Q: The target is transcription-repair-coupling factor from Gammaproteobacteria, possibly a single domain of it, and the binder is a nanobody. Each chain is numbered sequentially as shown.

Target sequence: GPHMASALVMKKGQRLSRDALRTQLDSAGYRHVDQVMEHGEYATRGALLDLFPMGSELPYRLDFFDDEIDSLRVFDVDSQRTLEEVEAINLLP

Starting nanobody: DVQLVESGGGLVQPGGSLRLSCAASESISSISPLAWYRQGPGEQRELVAVILSSGTAHYADSVKGRFTISRDNAKNMVYLLMSNLRPEDTAVYYCNRLRGSPWGQGTQVTVSS

Structure prediction before any mutation:
Amino acid sequence: GPHMASALVMKKGQRLSRDALRTQLDSAGYRHVDQVMEHGEYATRGALLDLFPMGSELPYRLDFFDDEIDSLRVFDVDSQRTLEEVEAINLLP
Amino acid sequence: DVQLVESGGGLVQPGGSLRLSCAASESISSISPLAWYRQGPGEQRELVAVILSSGTAHYADSVKGRFTISRDNAKNMVYLLMSNLRPEDTAVYYCNRLRGSPWGQGTQVTVSS
């Protein structure tokens, strides 16, 4: 089926609730942690979801407004500070 | 461990440009991500630019549009081209692997107002 063959693309302005994304990440084997440090982890605080996608060289911070992705930013796991905004990220199946 | 040695710092006027260089002791073709950090007086070291194996680069908001990170795998070099420099860019600049090895000595950039 399509859910087994395709990457999940998440982009600025996409309608997706943080809770729906958490459900998808849990189902894909991601670990919910207090602070993201390595691949396969995600963390939540307030309207934010930090995610280190499996197979990615960088982690990302997603900021949600209502049920919409308001922004996606690269962040530095060591300092926990953000870098520039990106338009989209891919999660591998 | 890969040793990374920074150079090219100096004194520059506001609005000026400067190119920093980072020489690696061995091949960087398999090393990713590579990054430039900076540490201003009394500040914690911060990531300012990162370049991925694909050549894609990302920047801190404070330097985006002014700084360009690049890599030359054939020469084992990483560069940071800094344009339109401001006094707040004054810092010791470091090159390293993201989440990487011991820090080098860095190279001082001073933007005099």

Poses and outcomes here are all computed, not measured, so a real binding experiment could tell a different story. Take R99I first, in CDR3. What becomes of the starting design, our first baseline?

A: R99I is predicted to be severely harmful, so the baseline stays as it is. In the starting design, the binder's R99 uses its side chain to hydrogen-bond to the backbone of the target's M37, and it also rests against the target's V77. With I99, the predictions no longer place the binder with any confidence, so there are no new contacts to read. A likely reason is that isoleucine can still offer a greasy surface to V77 but has no polar group to replace the hydrogen bond.

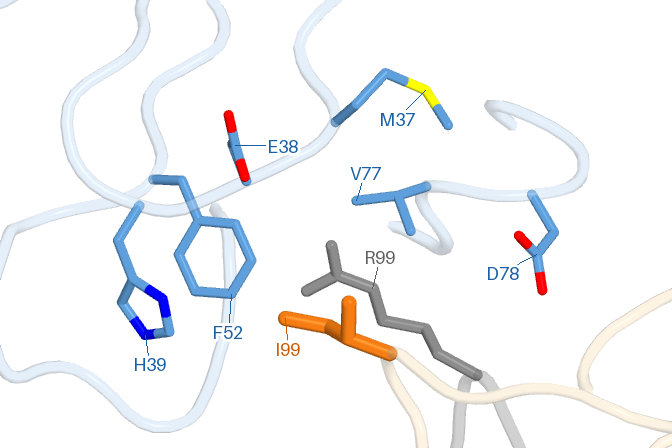
Close-up of R99I, with the old side chain in gray, the new one in orange and target residues including M37, V77 and D78 in blue. In every panel, a dashed line is a polar contact in that particular model; some don't hold up in repeat predictions, and the text doesn't count them.

Q: Next is a double mutant, Y59V/L98Y. The first mutation is in CDR2 and the second in CDR3. How does it fare?

A: This pair is predicted to be helpful, and both mutations are carried into the new baseline. At position 98, the old leucine hardly meets the target's L58. Y98 lies against L58 and D76, and its side chain hydrogen-bonds to D76 and to the backbone of V77. At position 59, valine keeps the backbone-to-backbone pairing with the target's E84, though another backbone hydrogen bond to E84 goes, as do the binder K64's contacts with that residue. The gains gather around Y98, probably because tyrosine joins an aromatic ring to a polar hydroxyl. Still, the two mutations arrive together, so neither can claim the credit.

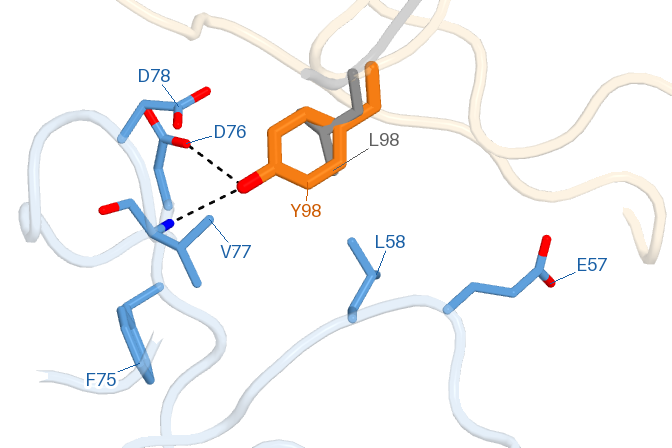
Close-up of L98Y, with target residues including L58, D76 and V77.

Q: From that baseline, try P33A/V59I, which changes CDR1 and CDR2 together.

A: The double mutant is predicted to be severely harmful, and neither mutation is kept. P33 sits against the target's E57 and L58, whereas A33 scarcely reaches them, perhaps simply because alanine is smaller. I59 has no lasting contact with the target, so the backbone pairing with E84 is gone. The whole binder also shifts. S32 gains contacts with E57 and L58, but the binder's E46 loses its salt bridge with the target's R81, and L47 comes away from D76 and L83. The pair doesn't show which mutation starts the slide.

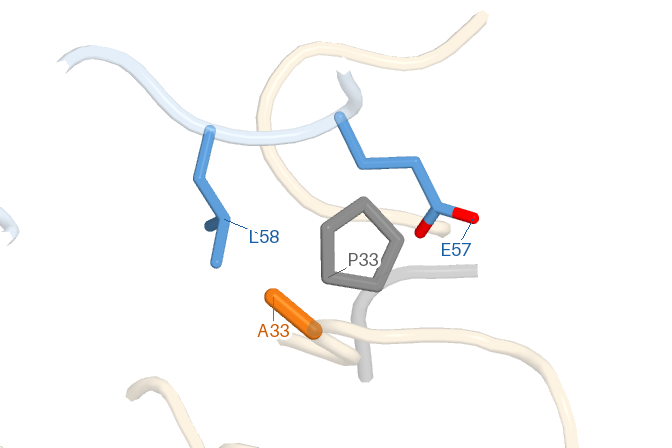
Close-up of P33A, with the target's E57 and L58.

Q: What about R99L alone, a different greasy side chain at position 99?

A: R99L is predicted to be harmful, though less drastically than R99I was in the starting design. The baseline stands. In this baseline, R99 does more than it did at the start: besides its hydrogen bond to the backbone of M37 and its contact with V77, it forms salt bridges with the target's E38 and D78. L99 has none of these and touches the target's A47 instead, in a different pose. The inference is that an uncharged leucine cannot satisfy two acidic neighbors, so the binder settles elsewhere.

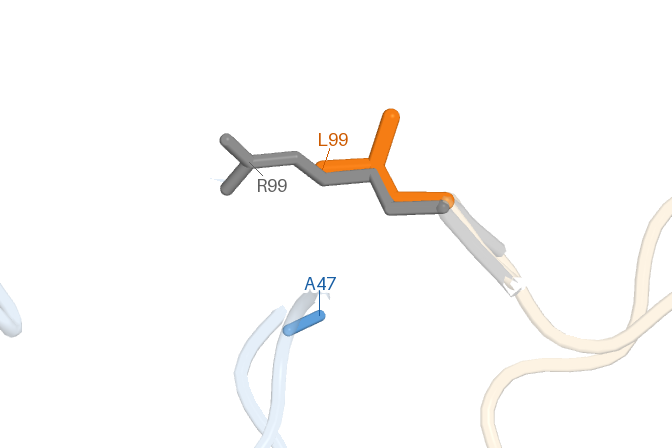
Close-up of R99L, with the old binder laid onto the new pose and the target's A47 drawn.

Q: Now V59Y/S101G. The first mutation puts the original tyrosine back in CDR2, and the second is in CDR3.

A: Together they are predicted to be severely harmful, so V59 and S101 remain. V59 contributes its backbone pairing with E84, while S101 has no lasting contact with the target. The double mutant has no reliable pose. The contacts don't explain why: tyrosine at 59 made that same backbone pairing in the starting design, and S101 had no contact to lose. Nor can the blame be divided between the two.

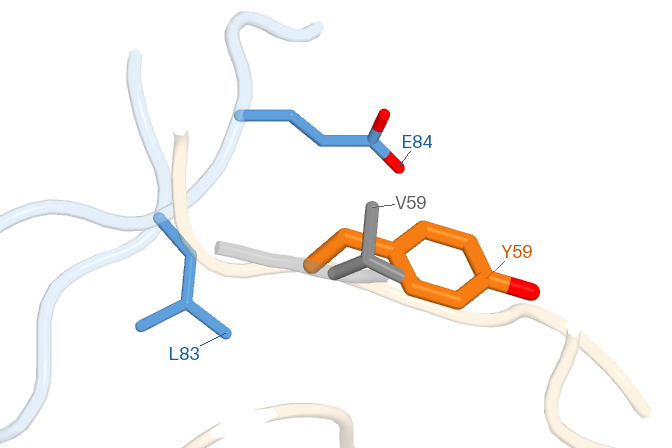
Close-up of V59Y, with the variant laid onto the earlier design's pose and the target's L83 and E84 drawn.

Q: And V59F/R99Y, which puts an aromatic ring at each of two positions?

A: This mutant is predicted to be severely harmful, and the baseline is unchanged. What is at stake is V59's backbone pairing with E84 and all of R99's work: the salt bridges with E38 and D78, the hydrogen bond to M37's backbone and the contact with V77. No trustworthy pose replaces them. Losing arginine's positive charge beside two acids is a plausible cause, but this pair alone cannot separate that from the effect of F59.

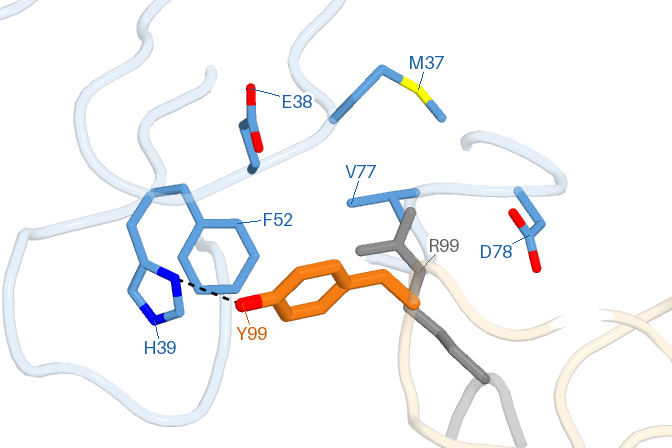
Close-up of R99Y, with target residues including M37, E38, V77 and D78.

Q: Take Y98A by itself, then. It cuts the CDR3 tyrosine back to a methyl group.

A: Y98A is predicted to be severely harmful, and Y98 stays. The tyrosine covers L58 and D76 on the target and hydrogen-bonds through its side chain to D76 and to V77's backbone. Alanine has neither the ring nor the hydroxyl, which probably explains why the binder can no longer be placed with confidence. Because this is a single mutation, it shows that the present baseline depends on what Y98 provides.

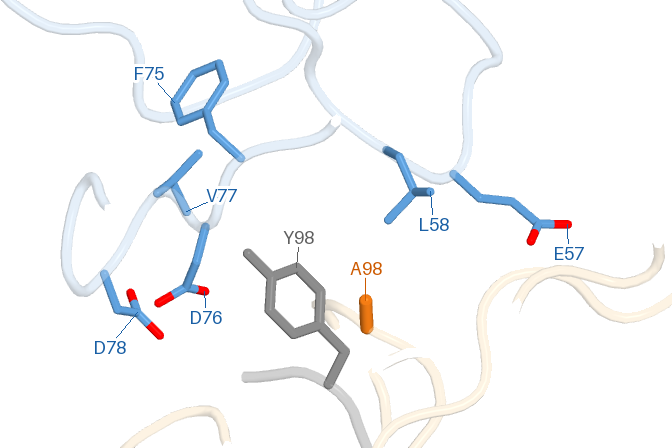
Close-up of Y98A, with target residues including L58, D76 and V77.

Q: R99I was tried in the starting design. What does it do in the current baseline, which has V59 and Y98?

A: Here too, R99I is predicted to be severely harmful, and arginine is retained. More contacts are at risk this time, since R99 now bridges to E38 and D78 as well as meeting M37's backbone and V77. With isoleucine, the predicted placement is again unreliable. Isoleucine has no charge to offer the two acids, which fits the result, and the improvements made elsewhere do not make up for it.

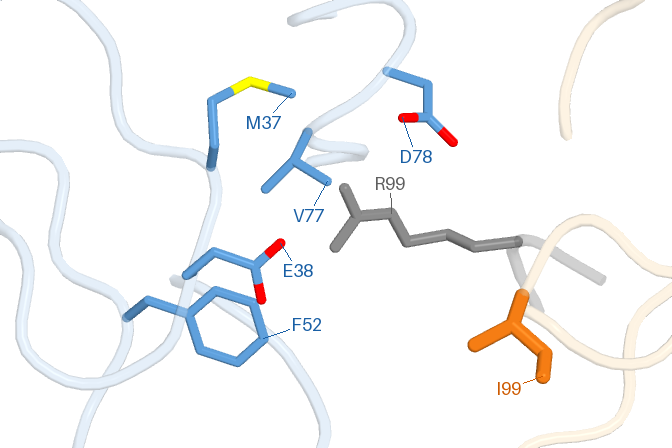
Close-up of R99I in the newer baseline, with the variant laid onto the earlier design's pose and target residues including M37, E38 and D78 drawn.

Q: Consider S32N/R99L, which joins a CDR1 mutation to the leucine already seen at 99.

A: The pair is predicted to be severely harmful, and neither mutation is adopted. S32 hydrogen-bonds to the target's E57, and R99 has its usual contacts with M37, E38, V77 and D78. The double mutant gives no dependable pose. R99L alone was harmful but less so, so S32N may add to the damage, perhaps because asparagine is bulkier than serine. That remains tentative, as S32N has not been tested alone.

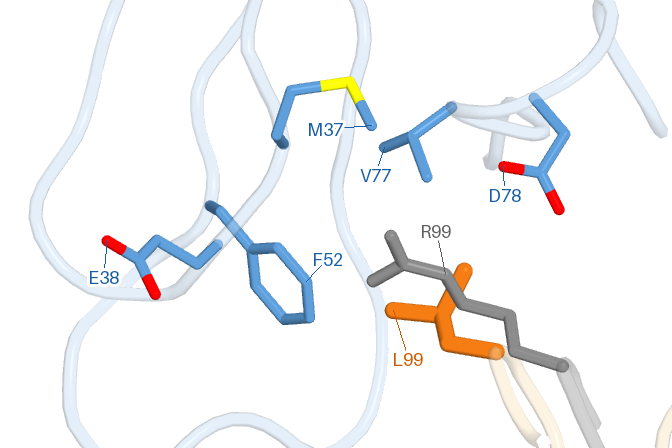
Close-up of R99L from the double mutant, with target residues including M37, E38 and D78.

Q: Now R99Y without any partner. Can tyrosine do arginine's job?

A: Not according to the predictions: R99Y is severely harmful by itself, and the baseline keeps R99. The mutation puts at risk the salt bridges with E38 and D78, the hydrogen bond to M37's backbone and the contact with V77, and the binder has no confident placement afterwards. Tyrosine is large and can hydrogen-bond, but it doesn't carry arginine's positive charge, which is the likely shortfall. This also sheds light on V59F/R99Y, where R99Y would have been enough to cause the collapse, whatever F59 did.

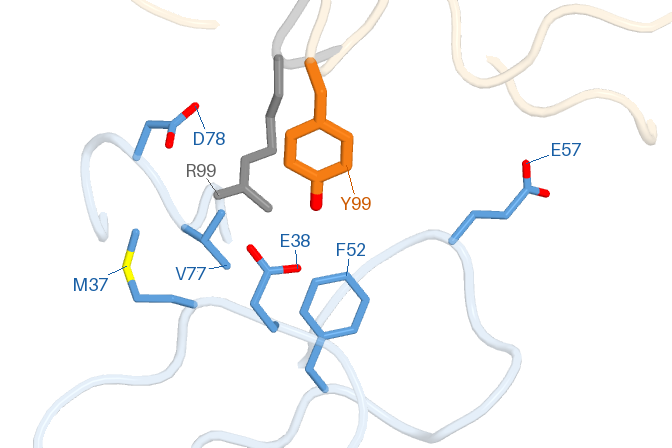
Close-up of R99Y alone, with the variant laid onto the earlier design's pose and target residues including M37, E38 and D78 drawn.

Q: S32H/V50M changes one residue in CDR1 and one in CDR2. What happens?

A: This mutant is predicted to be harmful, so S32 and V50 stay. Unlike many of the others, it still has a readable interface. H32 makes little contact with E57, where S32 had a hydrogen bond, although the binder's S53 picks up hydrogen bonds to E57. M50 reaches both L58 and L83 on the target, while V50 touched only L58. Against that, V59 loses its backbone pairing with E84. That loss may outweigh the extra greasy contact, but the pair doesn't say which mutation causes it.

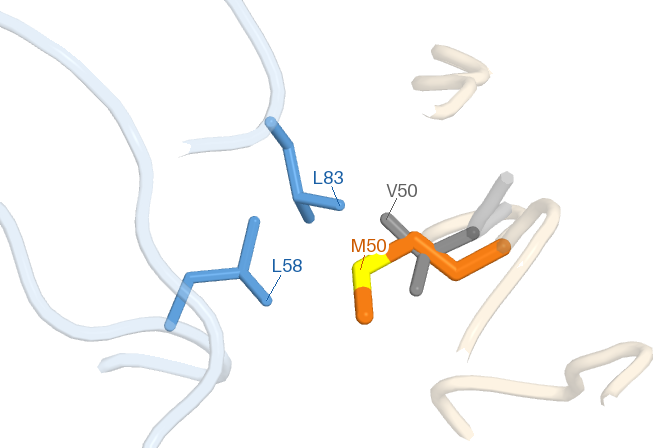
Close-up of V50M, with the target's L58 and L83.

Q: P33A comes back in a new pairing, P33A/Y98L. How does that do?

A: It is predicted to be severely harmful, and both original residues are kept. P33 rests on E57 and L58, and Y98 covers L58 and D76 while hydrogen-bonding to D76 and V77's backbone. No credible pose remains for the double mutant. Leucine is greasy but cannot make a side-chain hydrogen bond, so the loss of Y98's polar contacts is a reasonable suspect. The share owed to P33A is unknown.

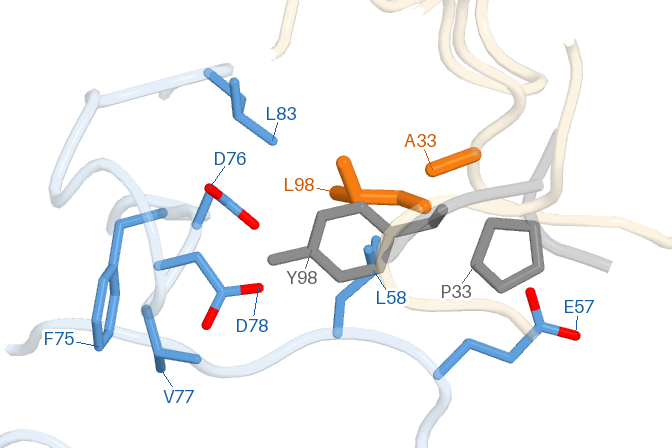
Close-up of Y98L and P33A, with target residues including E57, L58, D76 and V77.

Q: What if position 98 is polar but small? The mutant is S32D/Y98N.

A: It is predicted to be severely harmful, and the baseline holds. S32's hydrogen bond to E57 and Y98's contacts with L58, D76 and V77 are all in play, and the binder's placement becomes uncertain. One possible reason is charge: D32 would bring a negative group towards the target's negative E57. Asparagine also lacks tyrosine's ring, so either mutation could be responsible.

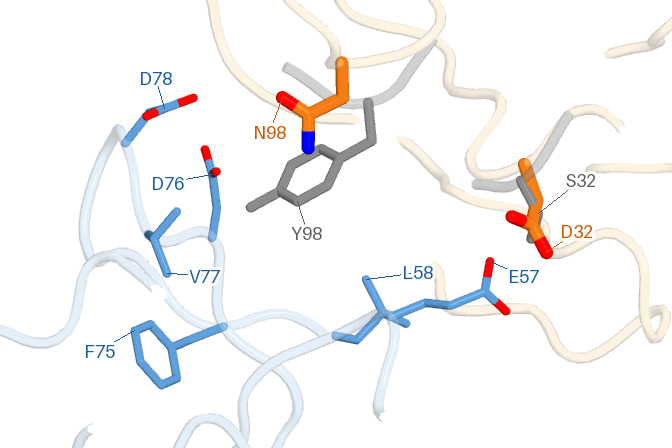
Close-up of Y98N and S32D, with the variant laid onto the earlier design's pose and target residues including E57, L58 and D76 drawn.

Q: Turn to H58Y, a single mutation in CDR2.

A: H58Y is predicted to be helpful, and it joins V59 and Y98 in the new baseline. H58 touches the target's V74 and E84. Y58 keeps both and spreads onto L58, L83 and V86. The neighboring V59 also gains a backbone hydrogen bond to E84. Tyrosine's larger aromatic side chain probably suits this mostly greasy patch better than histidine does.

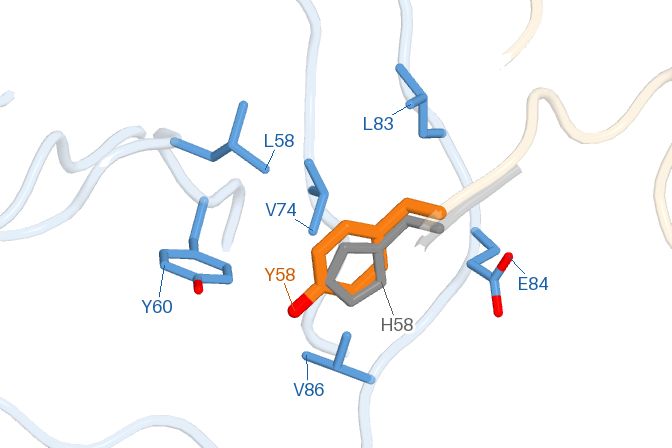
Close-up of H58Y, with target residues including L58, V74, L83, E84 and V86.

Q: With Y58 in place, what does V50I do?

A: V50I is predicted to be harmless, neither better nor worse to any meaningful degree, so V50 is left in the baseline. Both residues only graze the target's L58 and L83. P33 loses its contact with L58, but with no clear cost. Valine and isoleucine are both greasy and close in size, which probably makes them interchangeable here.

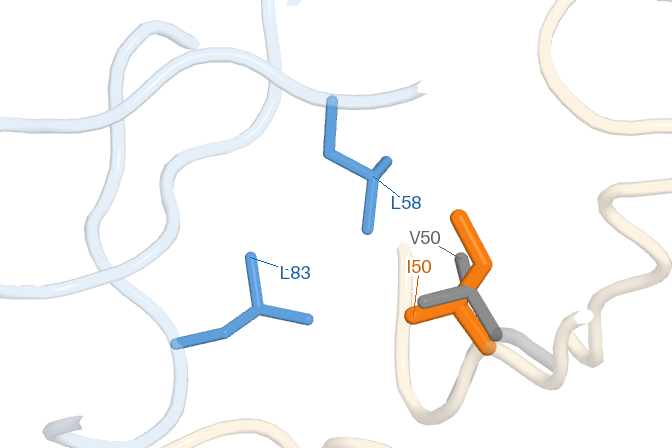
Close-up of V50I, with the target's L58 and L83.

Q: S32N/R99N puts asparagine in CDR1 and CDR3 at once. What is the result?

A: The mutant is predicted to be severely harmful, and neither asparagine is taken forward. S32 hydrogen-bonds to E57. R99, in this baseline, bridges to D78, hydrogen-bonds to M37's backbone and touches V77. The predictions find no firm placement for the mutant. N99 is polar but shorter than arginine and uncharged, so it probably cannot replace the link to D78. S32N could contribute too.

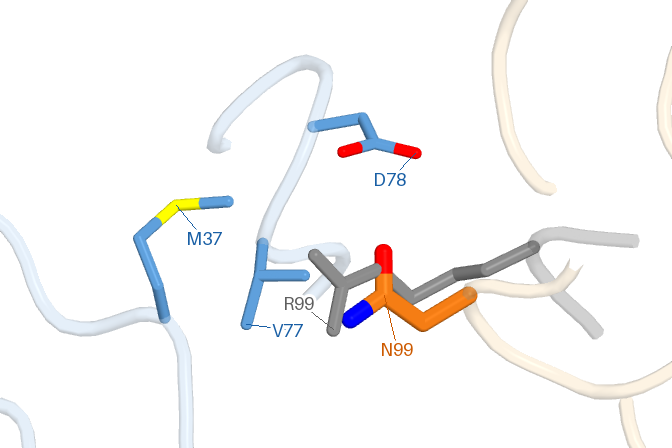
Close-up of R99N, with the target's M37, V77 and D78.

Q: And L52Q/V59R, two CDR2 mutations together?

A: They are predicted to be helpful, and both enter the baseline. Q52 still lies against L58, but exchanges L52's greasy contact with E57 for a hydrogen bond. R59 keeps both backbone links to E84 and adds a side-chain salt bridge with it, while K64 regains contact with E84. A positive side chain facing a negative one is the natural explanation at 59, though the gain belongs to the pair.

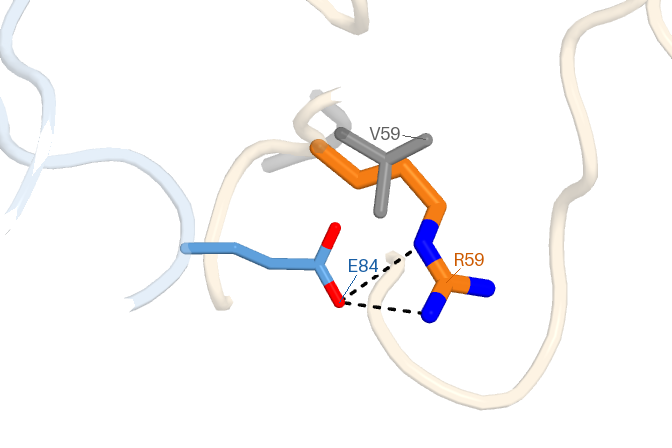
Close-up of V59R, with the target's E84.

Q: Where does that leave the design?

A: The last baseline is the overall best, predicted to be far better than the start, with moderate confidence in its interface. It differs by L52Q, H58Y, Y59R and L98Y.

Final nanobody: DVQLVESGGGLVQPGGSLRLSCAASESISSISPLAWYRQGPGEQRELVAVIQSSGTAYRADSVKGRFTISRDNAKNMVYLLMSNLRPEDTAVYYCNRYRGSPWGQGTQVTVSS

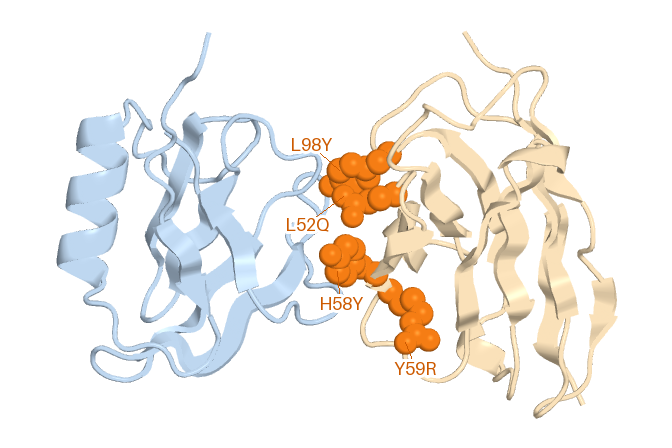
The whole final complex, with the target in pale blue, the binder in pale orange and the side chains that differ from the start as orange spheres.

Q: What, then, does this target want from a binder?

A: The predictions favor arginine at 99 most consistently. It meets the acids E38 and D78 as well as M37's backbone, and isoleucine, leucine, tyrosine and asparagine all do worse there, alone or in pairs. Lysine is untested.

Position 98 favors tyrosine, which offers a ring to L58 and hydrogen bonds to D76 and V77's backbone. Alanine alone is severely harmful, and leucine and asparagine fail in pairs. At 58, a broad aromatic side chain suits the patch formed by L58, V74, L83 and V86 better than histidine.

Position 59 should preserve the backbone pairing with E84. Arginine adds a matching charge, but its benefit was seen only alongside Q52, which itself pairs a hydrogen bond to E57 with contact on L58. Isoleucine, tyrosine and phenylalanine at 59 appear in failed pairs, so their own effects are unsettled.

Keeping S32 and P33 is the cautious choice near E57, since every mutant that changed them did worse, though always with a partner. At 50, valine and isoleucine are equivalent, while methionine is unproven.

In the framework, E46 pairs with R81, D61 with R73, and L47 covers D76 and L83. None of these was mutated, so they are best left alone. Above all, avoid giving up the positive charge at 99 or the polar ring at 98.